User: The target is a GAF domain-containing protein from an unclassified Acidobacteriota bacterium, possibly just one domain of it.

Target sequence: MADGTTTSPAVEIARVVDEVNKGGRAMSDDDLTRIVQELSKLFSVKQDEVALLQLSENGAILSFLYPVKLRKIGSIPMTTTNSLAVRTARDKRPEMINNFPAQKHPTVFESVALDPKVQEKHPIQKILSAPLILDGKPVGVVQISRKGKSPTTAGNDFTIRDLTTLVTTAGVLAKGLRKQVG

Starting binder, a 74-residue minibinder: MISEEQFILAIYAEALWQQGSPENIDFEDFYNYVMNEYGKSIEGFERFLERLKKVDPEGYKIFKEKYEEYLKSQ

Backbone model:
């Protein structure tokens, strides 16, 4: 059904979450892709600039749900120091960082040999990080980024309105993570 | 708890998310972080590379090459 009805990205995310909950199931890869597509529209970012992570049932591990490629590579222990994702879940505090490489993070390893020919894949310059909270408990983290060769070539700074929008959206998203994605 | 190679894979996954590709990760900073800040063993790092070969073969090629260059420079 290709009609002229325009559904806002926030409404579409809520629909996906409702379908998952009514089905009594975990989110599928298709559900996650639909959500990431809508997040990318909502924040005017690319799909590879969105990450979703889920906290394990026992609260010990954060696992990438998206990008899907990272899911098989590694899951982040909550005991990891200096991880933004861990800090976001632990502190339940949304953050906006428009100068991300200038922050001293253990996972930000600046390349000194950037080749102009490798311009399609750039590091994060700006990031929003928000906890996914269900019934007062963290269940995951959502991150929205803008990648670029430098802060000036990455898109616009994120604003407080962007962060507020992400916090609201994160509340809806968290409801879809009642079951562990397997 | 988790093995040394599983821990290093976690750091790699988050670095890959943040840097966009393995080529953008400064290998010496990554290596010094896992080895010096977290005290992981050379054997653990090499087990990480063997696991990386299975889960991210393209990243493995880049990291293996950078590791060999790093070792030559020491």
């Amino acid at each position: 059904m290709a009609d002229g009805t325009t559904t806002s990205p926030a409404v579409e995310i809520a629909r996906v979450v409702d379908e998952v909950n009514k089905g009594g199931r975990a989110m599928s890869d298709d559900d996650l892709t639909r959500i990431v597509q809508e997040l990318s529209k909502l924040f005017s970012v690319k799909q590879d600039e969105v990450a979703l992570l889920q906290l394990s049932e026992n609260g010990a591990i954060l696992s990438f749900l998206y990008p899907v490629k990272l899911r098989k590579i590694g899951s982040i222990p909550m005991t990891t120091t200096n991880s933004l994702a861990v800090r976001t879940a632990r502190d339940k505090r949304p953050e906006m960082i428009n100068n991300f490489p200038a922050q001293k993070h253990p996972t930000v390893f600046e390349s000194v040999a950037l080749d102009p020919k490798v311009q399609e894949k750039h590091p994060i310059q700006k990031i929003l990080s928000a906890p996914l909270i269900l019934d007062g408990k963290p269940v995951g983290v959502v991150q929205i980024s803008r990648k670029g060769k430098s802060p000036t070539t990455a898109g616009n700074d994120f604003t407080i309105r962007d962060l507020t929008t992400l916090v609201t959206t994160a509340g809806v998203l968290a409801k879809g993570l009642r079951k562990q994605v397997g | 708890m988790i093995s040394e190679e599983q821990f290093i894979l976690a750091i790699y996954a988050e670095a890959l998310w943040q840097q966009g590709s393995p080529e953008n990760i400064d290998f010496e900073d990554f290596y010094n972080y896992v080895m010096n800040e977290y005290g992981k063993s050379i054997e653990g790092f090499e087990r990480f590379l063997e696991r990386l070969k299975k889960v991210d073969p393209e990243g493995y090629k880049i990291f293996k090459e950078k590791y060999e260059e790093y070792l030559k420079s020491q």

What is the site like?

Advisor: It spans strands, helices and loops, mixing hydrophobic target residues such as Phe64, Leu70 and Ile73 with polar ones such as Ser83 and Gln143. Nothing here is measured in a lab: the structures are computed, and each effect is judged from a predicted interface.

User: The first design makes Q19E and F30V in the binder. Gln19 only grazes the target around Val108 and Pro123, while Phe30 rests on the target's Phe109. Would this variant be predicted to bind less well than the start?

Advisor: Yes, less well. Glu19 forms a salt bridge with the target's Lys104, but Val30 has no lasting contact, and the binder's Ile11 and Ala15 leave Phe109. Lost hydrophobic packing may outweigh the new charge pair, though neither substitution is isolated. The start remains the working design.

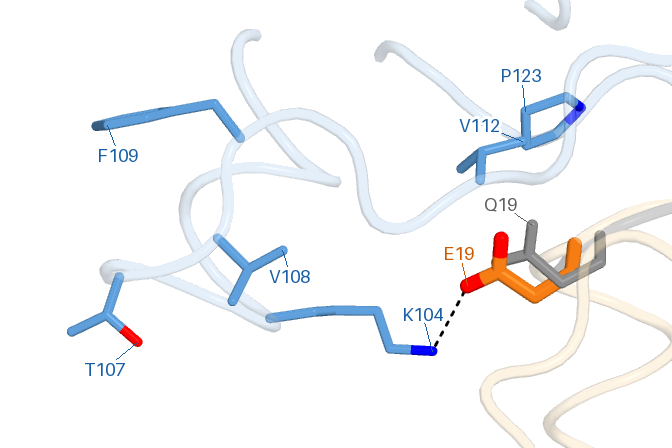
Q19E near the target's Lys104, Val108 and Phe109, with the old side chain gray, the new one orange and target residues blue. The close-ups each come from a single predicted structure, whose polar contacts are dashed; only those that persist from model to model count as bonds in the text.

User: Glu14 touches the target's Ile76, Ser83 and Thr107, and hydrogen-bonds to Ser83. Does E14N make this a weaker binder in the model?

Advisor: Yes, weaker. Asn14 keeps Ile76 and Ser83 but loses the hydrogen bond and Thr107, and the binder repositions. A shorter, neutral side chain probably cannot replace glutamate's reach and carboxylate. Glu14 stays.

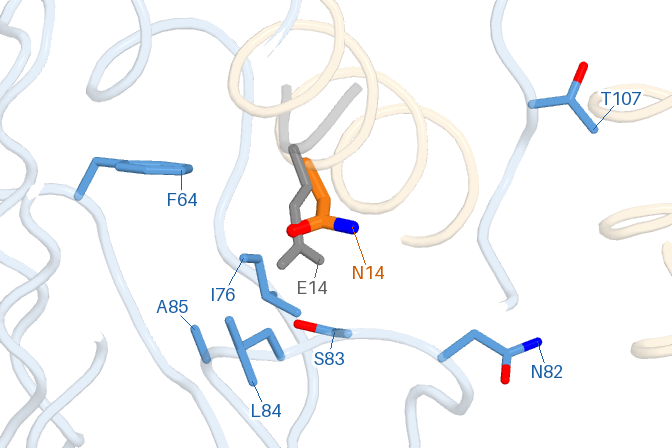
E14N with the target's Ile76, Ser83 and Thr107.

User: Next, L9V changes a leucine lying against the target's Ile73, and E14K changes that same glutamate. Is the variant worth pursuing for predicted binding?

Advisor: No, it is predicted to bind far worse. Val9 still meets Ile73, whereas Lys14 loses the Ser83 hydrogen bond. Lysine cannot accept a bond as glutamate does, which fits the asparagine result, but Val9 may share the blame.

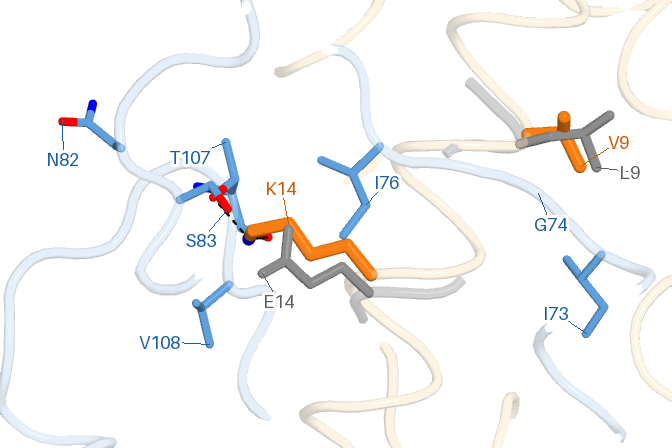
E14K and L9V with the target's Ile73, Ile76 and Ser83.

User: Consider L9M, A13M, E14N and D56G. Leu9, Ala13 and Asp56 all touch the target's Ile73; Ala13 also meets its Gly74, Asp56 pairs with its Lys69, and Glu14 bonds to its Ser83. In what direction, if any, would predicted binding move?

Advisor: Sharply downward. The model finds no reliable placement for the binder, so there are no new contacts to read. E14N is already unfavorable alone, and the other contributions cannot be separated.

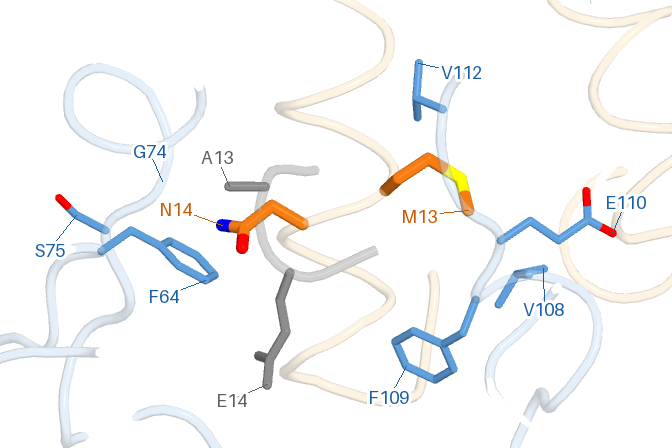
E14N and A13M near the target's Phe64, Gly74 and Phe109.

User: Asp26, in a binder loop, skims the target's Phe109, Glu110 and Val112. Is D26E tolerated without loss of predicted affinity?

Advisor: Yes, with predicted affinity about unchanged. Glu26 leans on Phe109, and their backbones hydrogen-bond. The charge is conserved and these contacts seem to add little, so the working design keeps Asp26.

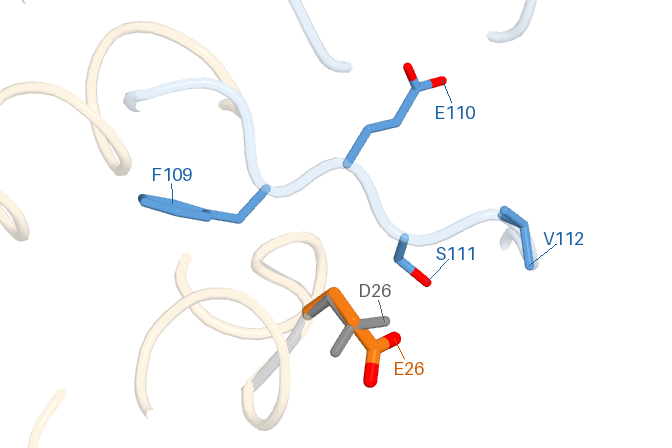
D26E with the target's Phe109, Glu110 and Val112.

User: Trp17 sits among the target's Glu49, Val50, Ala51, Phe64, Pro67 and Ile124, and hydrogen-bonds to its Gln143. Is W17I predicted to be a poorer binder than the working design?

Advisor: Yes, far poorer, and no dependable complex emerges. Isoleucine is hydrophobic too, but it likely leaves much of this pocket empty, and it lacks the indole NH that can donate a hydrogen bond.

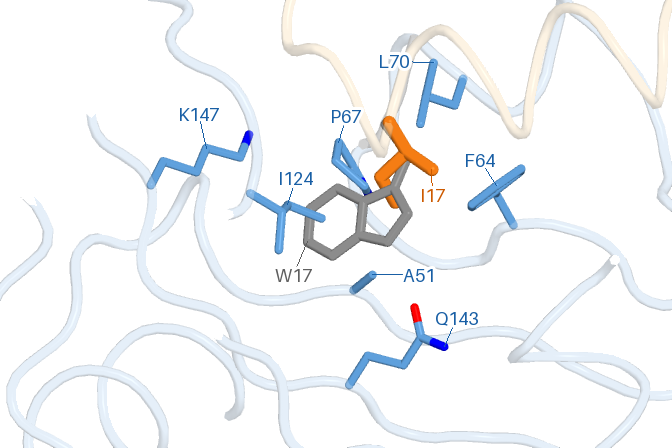
W17I with the target's Ala51, Phe64, Ile124 and Gln143.

User: Ala13 lies against the target's Ile73 and Gly74. Would A13V be expected to bind less well than the working design?

Advisor: No, it is expected to bind better. Val13 keeps both neighbors and reaches the target's Phe64 and Leu70, while the binder's Trp17 also gains Leu70. The extra methyl groups apparently fill spare hydrophobic space. A13V enters the working design.

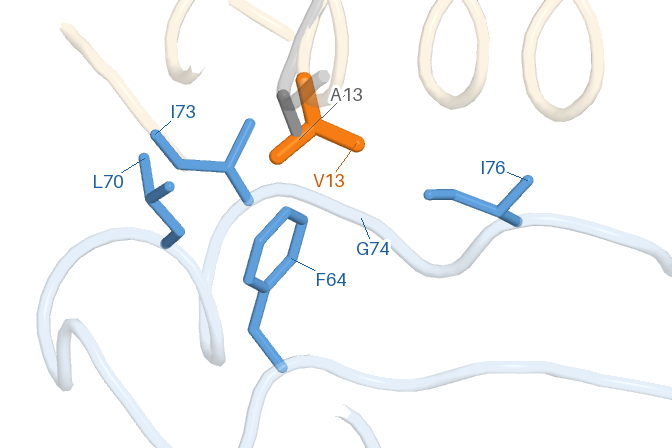
A13V with the target's Phe64, Leu70, Ile73 and Gly74.

User: Gln19 now hydrogen-bonds to the backbone of the target's Val108 and touches its Glu110. Does Q19Y weaken predicted binding?

Advisor: No, it is about unchanged. Tyr19 bonds to the backbone of the target's Phe109 and lies against that residue and Pro123, while some contacts elsewhere lapse. This looks like an even trade, and Gln19 stays.

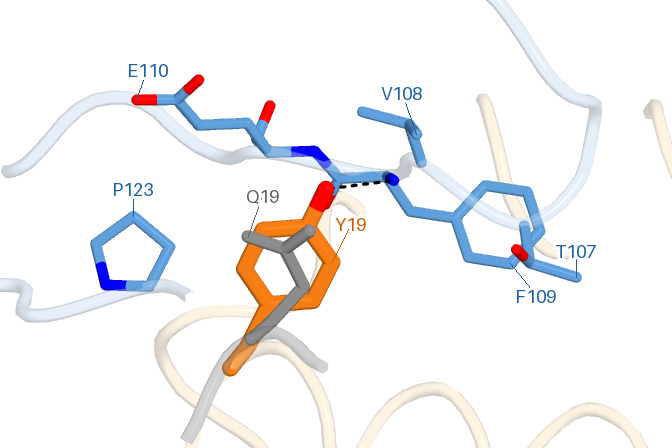
Q19Y with the target's Val108, Phe109 and Pro123.

User: Take F7Y with Q18I. Phe7 just brushes the target's Thr80. Gln18 touches its Phe100 and Ile124, with a backbone-to-backbone bond to Ile124. Is this pair worth pursuing for binding?

Advisor: Yes, it is predicted to bind better. Tyr7 settles against the target's Pro77 and Thr79, hydrogen-bonding to Thr79. Ile18 keeps its predecessor's contacts and adds the target's Thr107. A hydroxyl plausibly suits the threonine, and isoleucine its hydrophobic surroundings, but the credit cannot be divided. Both join the working design.

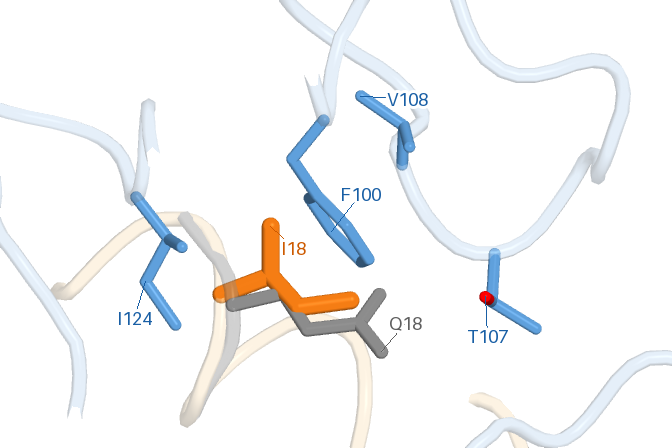
Q18I with the target's Phe100, Thr107 and Ile124.

User: Now I2L, A10K, V13P and F30N. On the target, Ile2 touches Pro77, Ala10 touches Ile76, Val13 meets Phe64, Leu70 and Ile73, and Phe30 meets Phe109. Which way, if any, would computed binding go?

Advisor: Steeply downward, with no trustworthy binding arrangement. Proline could disrupt the binder's first helix and lysine could crowd Ile76, but no single cause can be assigned.

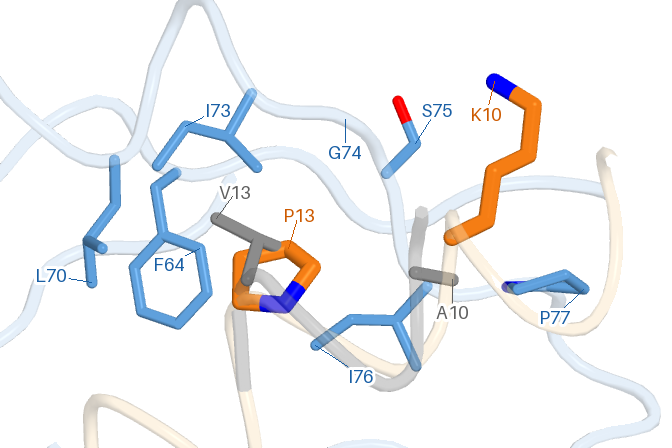
V13P and A10K with the target's Phe64, Ile73 and Ile76.

User: Is F30N alone, replacing the ring against the target's Phe109, tolerated without loss of predicted affinity?

Advisor: No, much predicted affinity is lost. Asn30 touches the target's Val108 instead, the binder moves, and its Ile25 also leaves Phe109. As with the earlier valine, a smaller residue may fail to support this hydrophobic cluster or the binder's own fold. Phe30 stays.

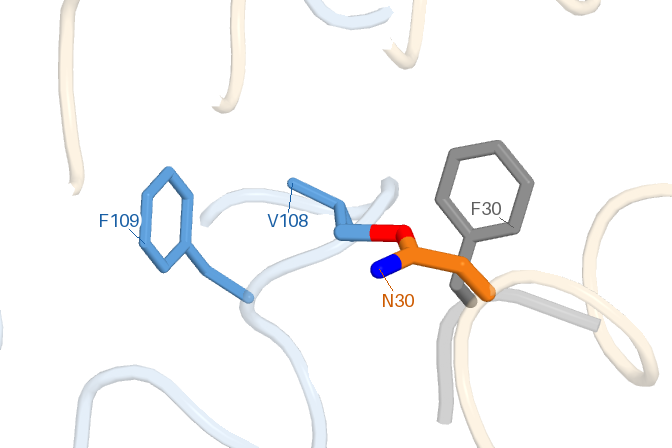
F30N with the target's Val108 and Phe109.

User: Ile11 also contacts the target's Phe109. Is I11V a poorer binder in the prediction?

Advisor: No, a roughly equivalent one. Val11 still reaches Phe109, suggesting that the missing carbon matters little. The working design keeps Ile11.

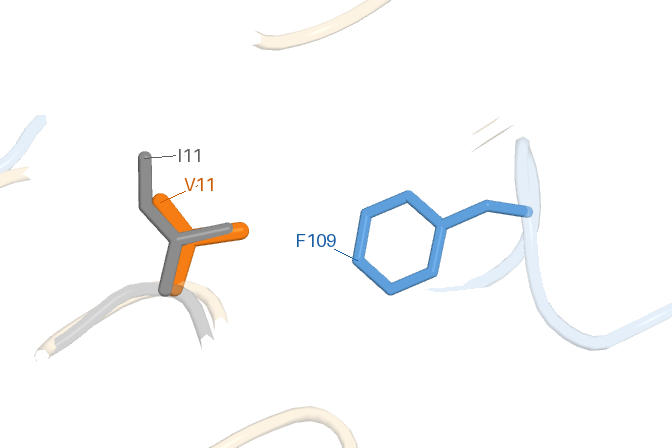
I11V with the target's Phe109.

User: Asp56, in a binder loop, currently rests on the target's Ile73. Would D56N be modelled as binding less well?

Advisor: Yes, far less well. Asn56 hardly reaches Ile73, the binder sits differently, and its Tyr7 loses the target's Pro77 and Thr79. The charge may help position the binder, but the local contacts do not explain so large a drop.

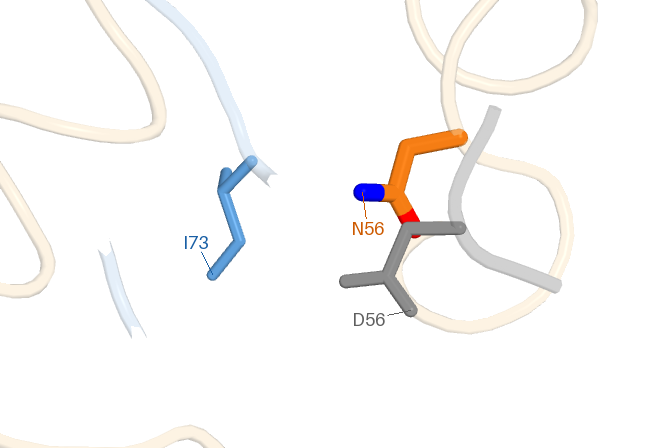
D56N near the target's Ile73, with the old binder laid onto the new pose.

User: Next come I11M, D26H, Y33K and D56A. Ile11 touches the target's Phe109; Asp26 bonds to that residue through the backbone and touches its Ser111. Tyr33 meets the target's Pro106 and Phe109 and bonds to its Asn82, and Asp56 rests on its Ile73. Do these weaken predicted binding?

Advisor: Yes, greatly. The binder is displaced, with Met11 on the target's Pro106 and Val108, and His26 along its Ala113 to Pro116. Lys33 makes only glancing contact and Ala56 nothing stable. Losing Asp56 may matter again, though the substitutions are confounded.

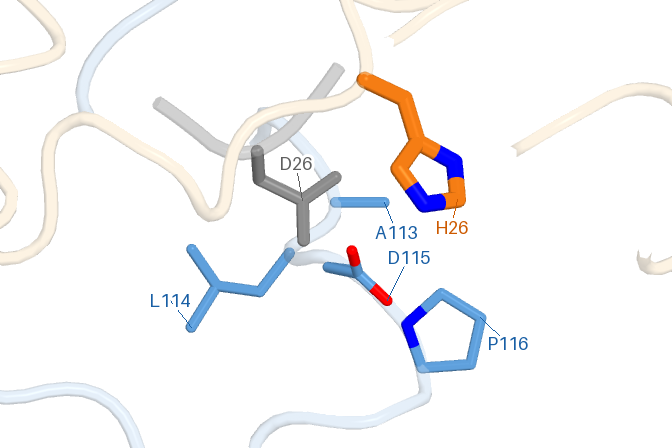
D26H with the target's Ala113, Leu114, Asp115 and Pro116, the old binder laid onto the new pose.

User: Asn24 shares a backbone hydrogen bond with the target's Ser111. Is N24K worth pursuing for binding?

Advisor: No, it is predicted to bind far worse. Lys24 gains a salt bridge with the target's Glu120, but the binder's Ala10, Ile18 and Tyr33 lose the target's Ile76, Thr107 and Pro106, respectively. The new pairing may come at the expense of packing elsewhere.

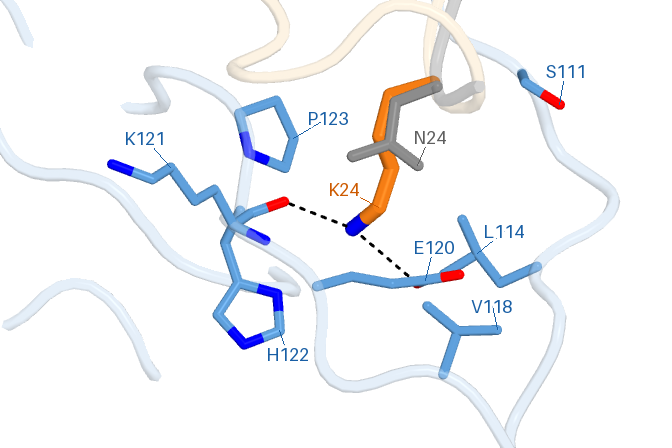
N24K with the target's Ser111, Glu120 and Lys121.

User: What about A10G, Q19F, N24A and Y33E? On the target, Ala10 touches Ile76, Gln19 meets Val108 and Glu110, Asn24 bonds to Ser111, and Tyr33 engages Asn82, Pro106 and Phe109. In what direction, if any, would predicted binding move?

Advisor: Upward. Gly10 and Phe19 make only light contact, Ala24 rests on the target's Lys121, and Glu33 keeps a hydrogen bond to Asn82. The binder's Glu37 also bonds to Asn82, and its Tyr7 gains a bond to the backbone of the target's Thr79. A better polar fit along this loop may outweigh lost Phe109 packing, though no substitution is isolated. All four enter the working design.

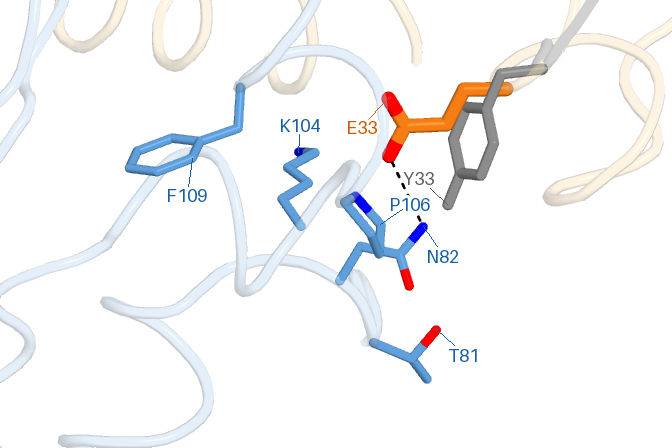
Y33E with the target's Asn82, Pro106 and Phe109.

User: Tyr7 lies on the target's Pro77 and hydrogen-bonds to its Thr79, and Ala24 touches its Lys121. Is Y7L with A24Y predicted to be a poorer binder?

Advisor: No, an about equivalent one. Leu7 loses the hydrogen bonds, while Tyr24 keeps Lys121 and adds a backbone bond to it. The binder's Leu9 also regains the target's Ile73 and Gly74. Either gains offset losses or Tyr7's bonds are dispensable. Neither substitution is kept.

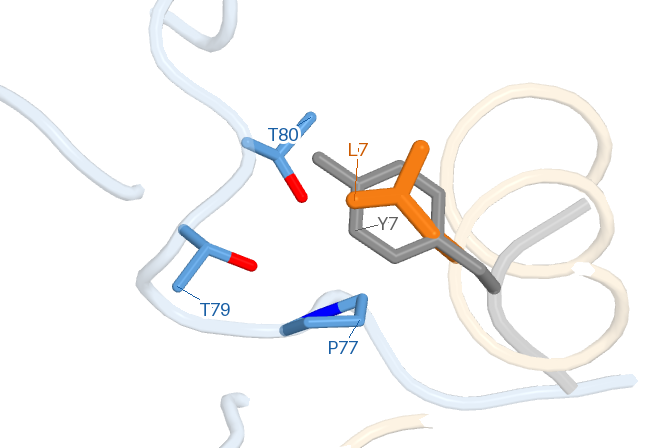
Y7L with the target's Pro77, Thr79 and Thr80.

User: Which design is best overall?

Advisor: The one carrying F7Y, A10G, A13V, Q18I, Q19F, N24A and Y33E. It is predicted to bind far better than the start, with a confidently modelled interface.

Final sequence: MISEEQYILGIYVEALWIFGSPEAIDFEDFYNEVMNEYGKSIEGFERFLERLKKVDPEGYKIFKEKYEEYLKSQ

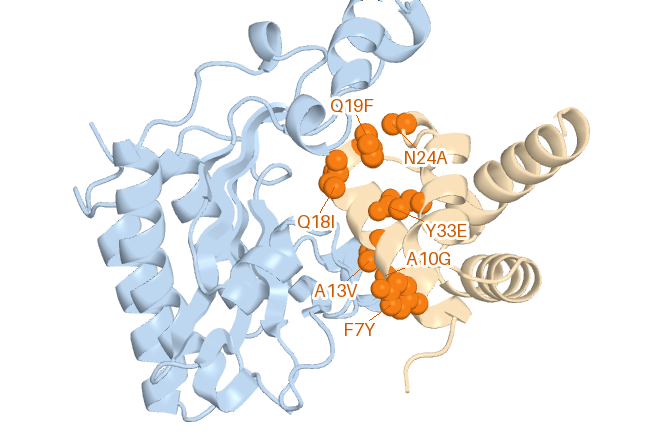
The final complex, with the target pale blue, the binder pale orange and side chains differing from the start as orange spheres.

User: What does this target want from a binder?

Advisor: The predictions favor an interface built on the binder's first helix. Position 17 wants tryptophan, filling the target's pocket around Phe64 and Ile124 and bonding to Gln143. Position 13 prefers valine to alanine against the target's Phe64, Leu70 and Ile73, and position 14 favors glutamate bonded to its Ser83.

With less certainty, they favor isoleucine at 18 beside the target's Phe100, and hydrogen-bonding side chains at binder positions 7, 33, 37 and 38 along the target's Thr79 to Asn82 loop. Positions 11, 19 and 26 accept some variation.

They argue against shrinking the binder's Trp17, replacing its Glu14, Phe30 or Asp56, or putting lysine at 24. A new salt bridge is no guarantee of better predicted binding when the surrounding packing is lost.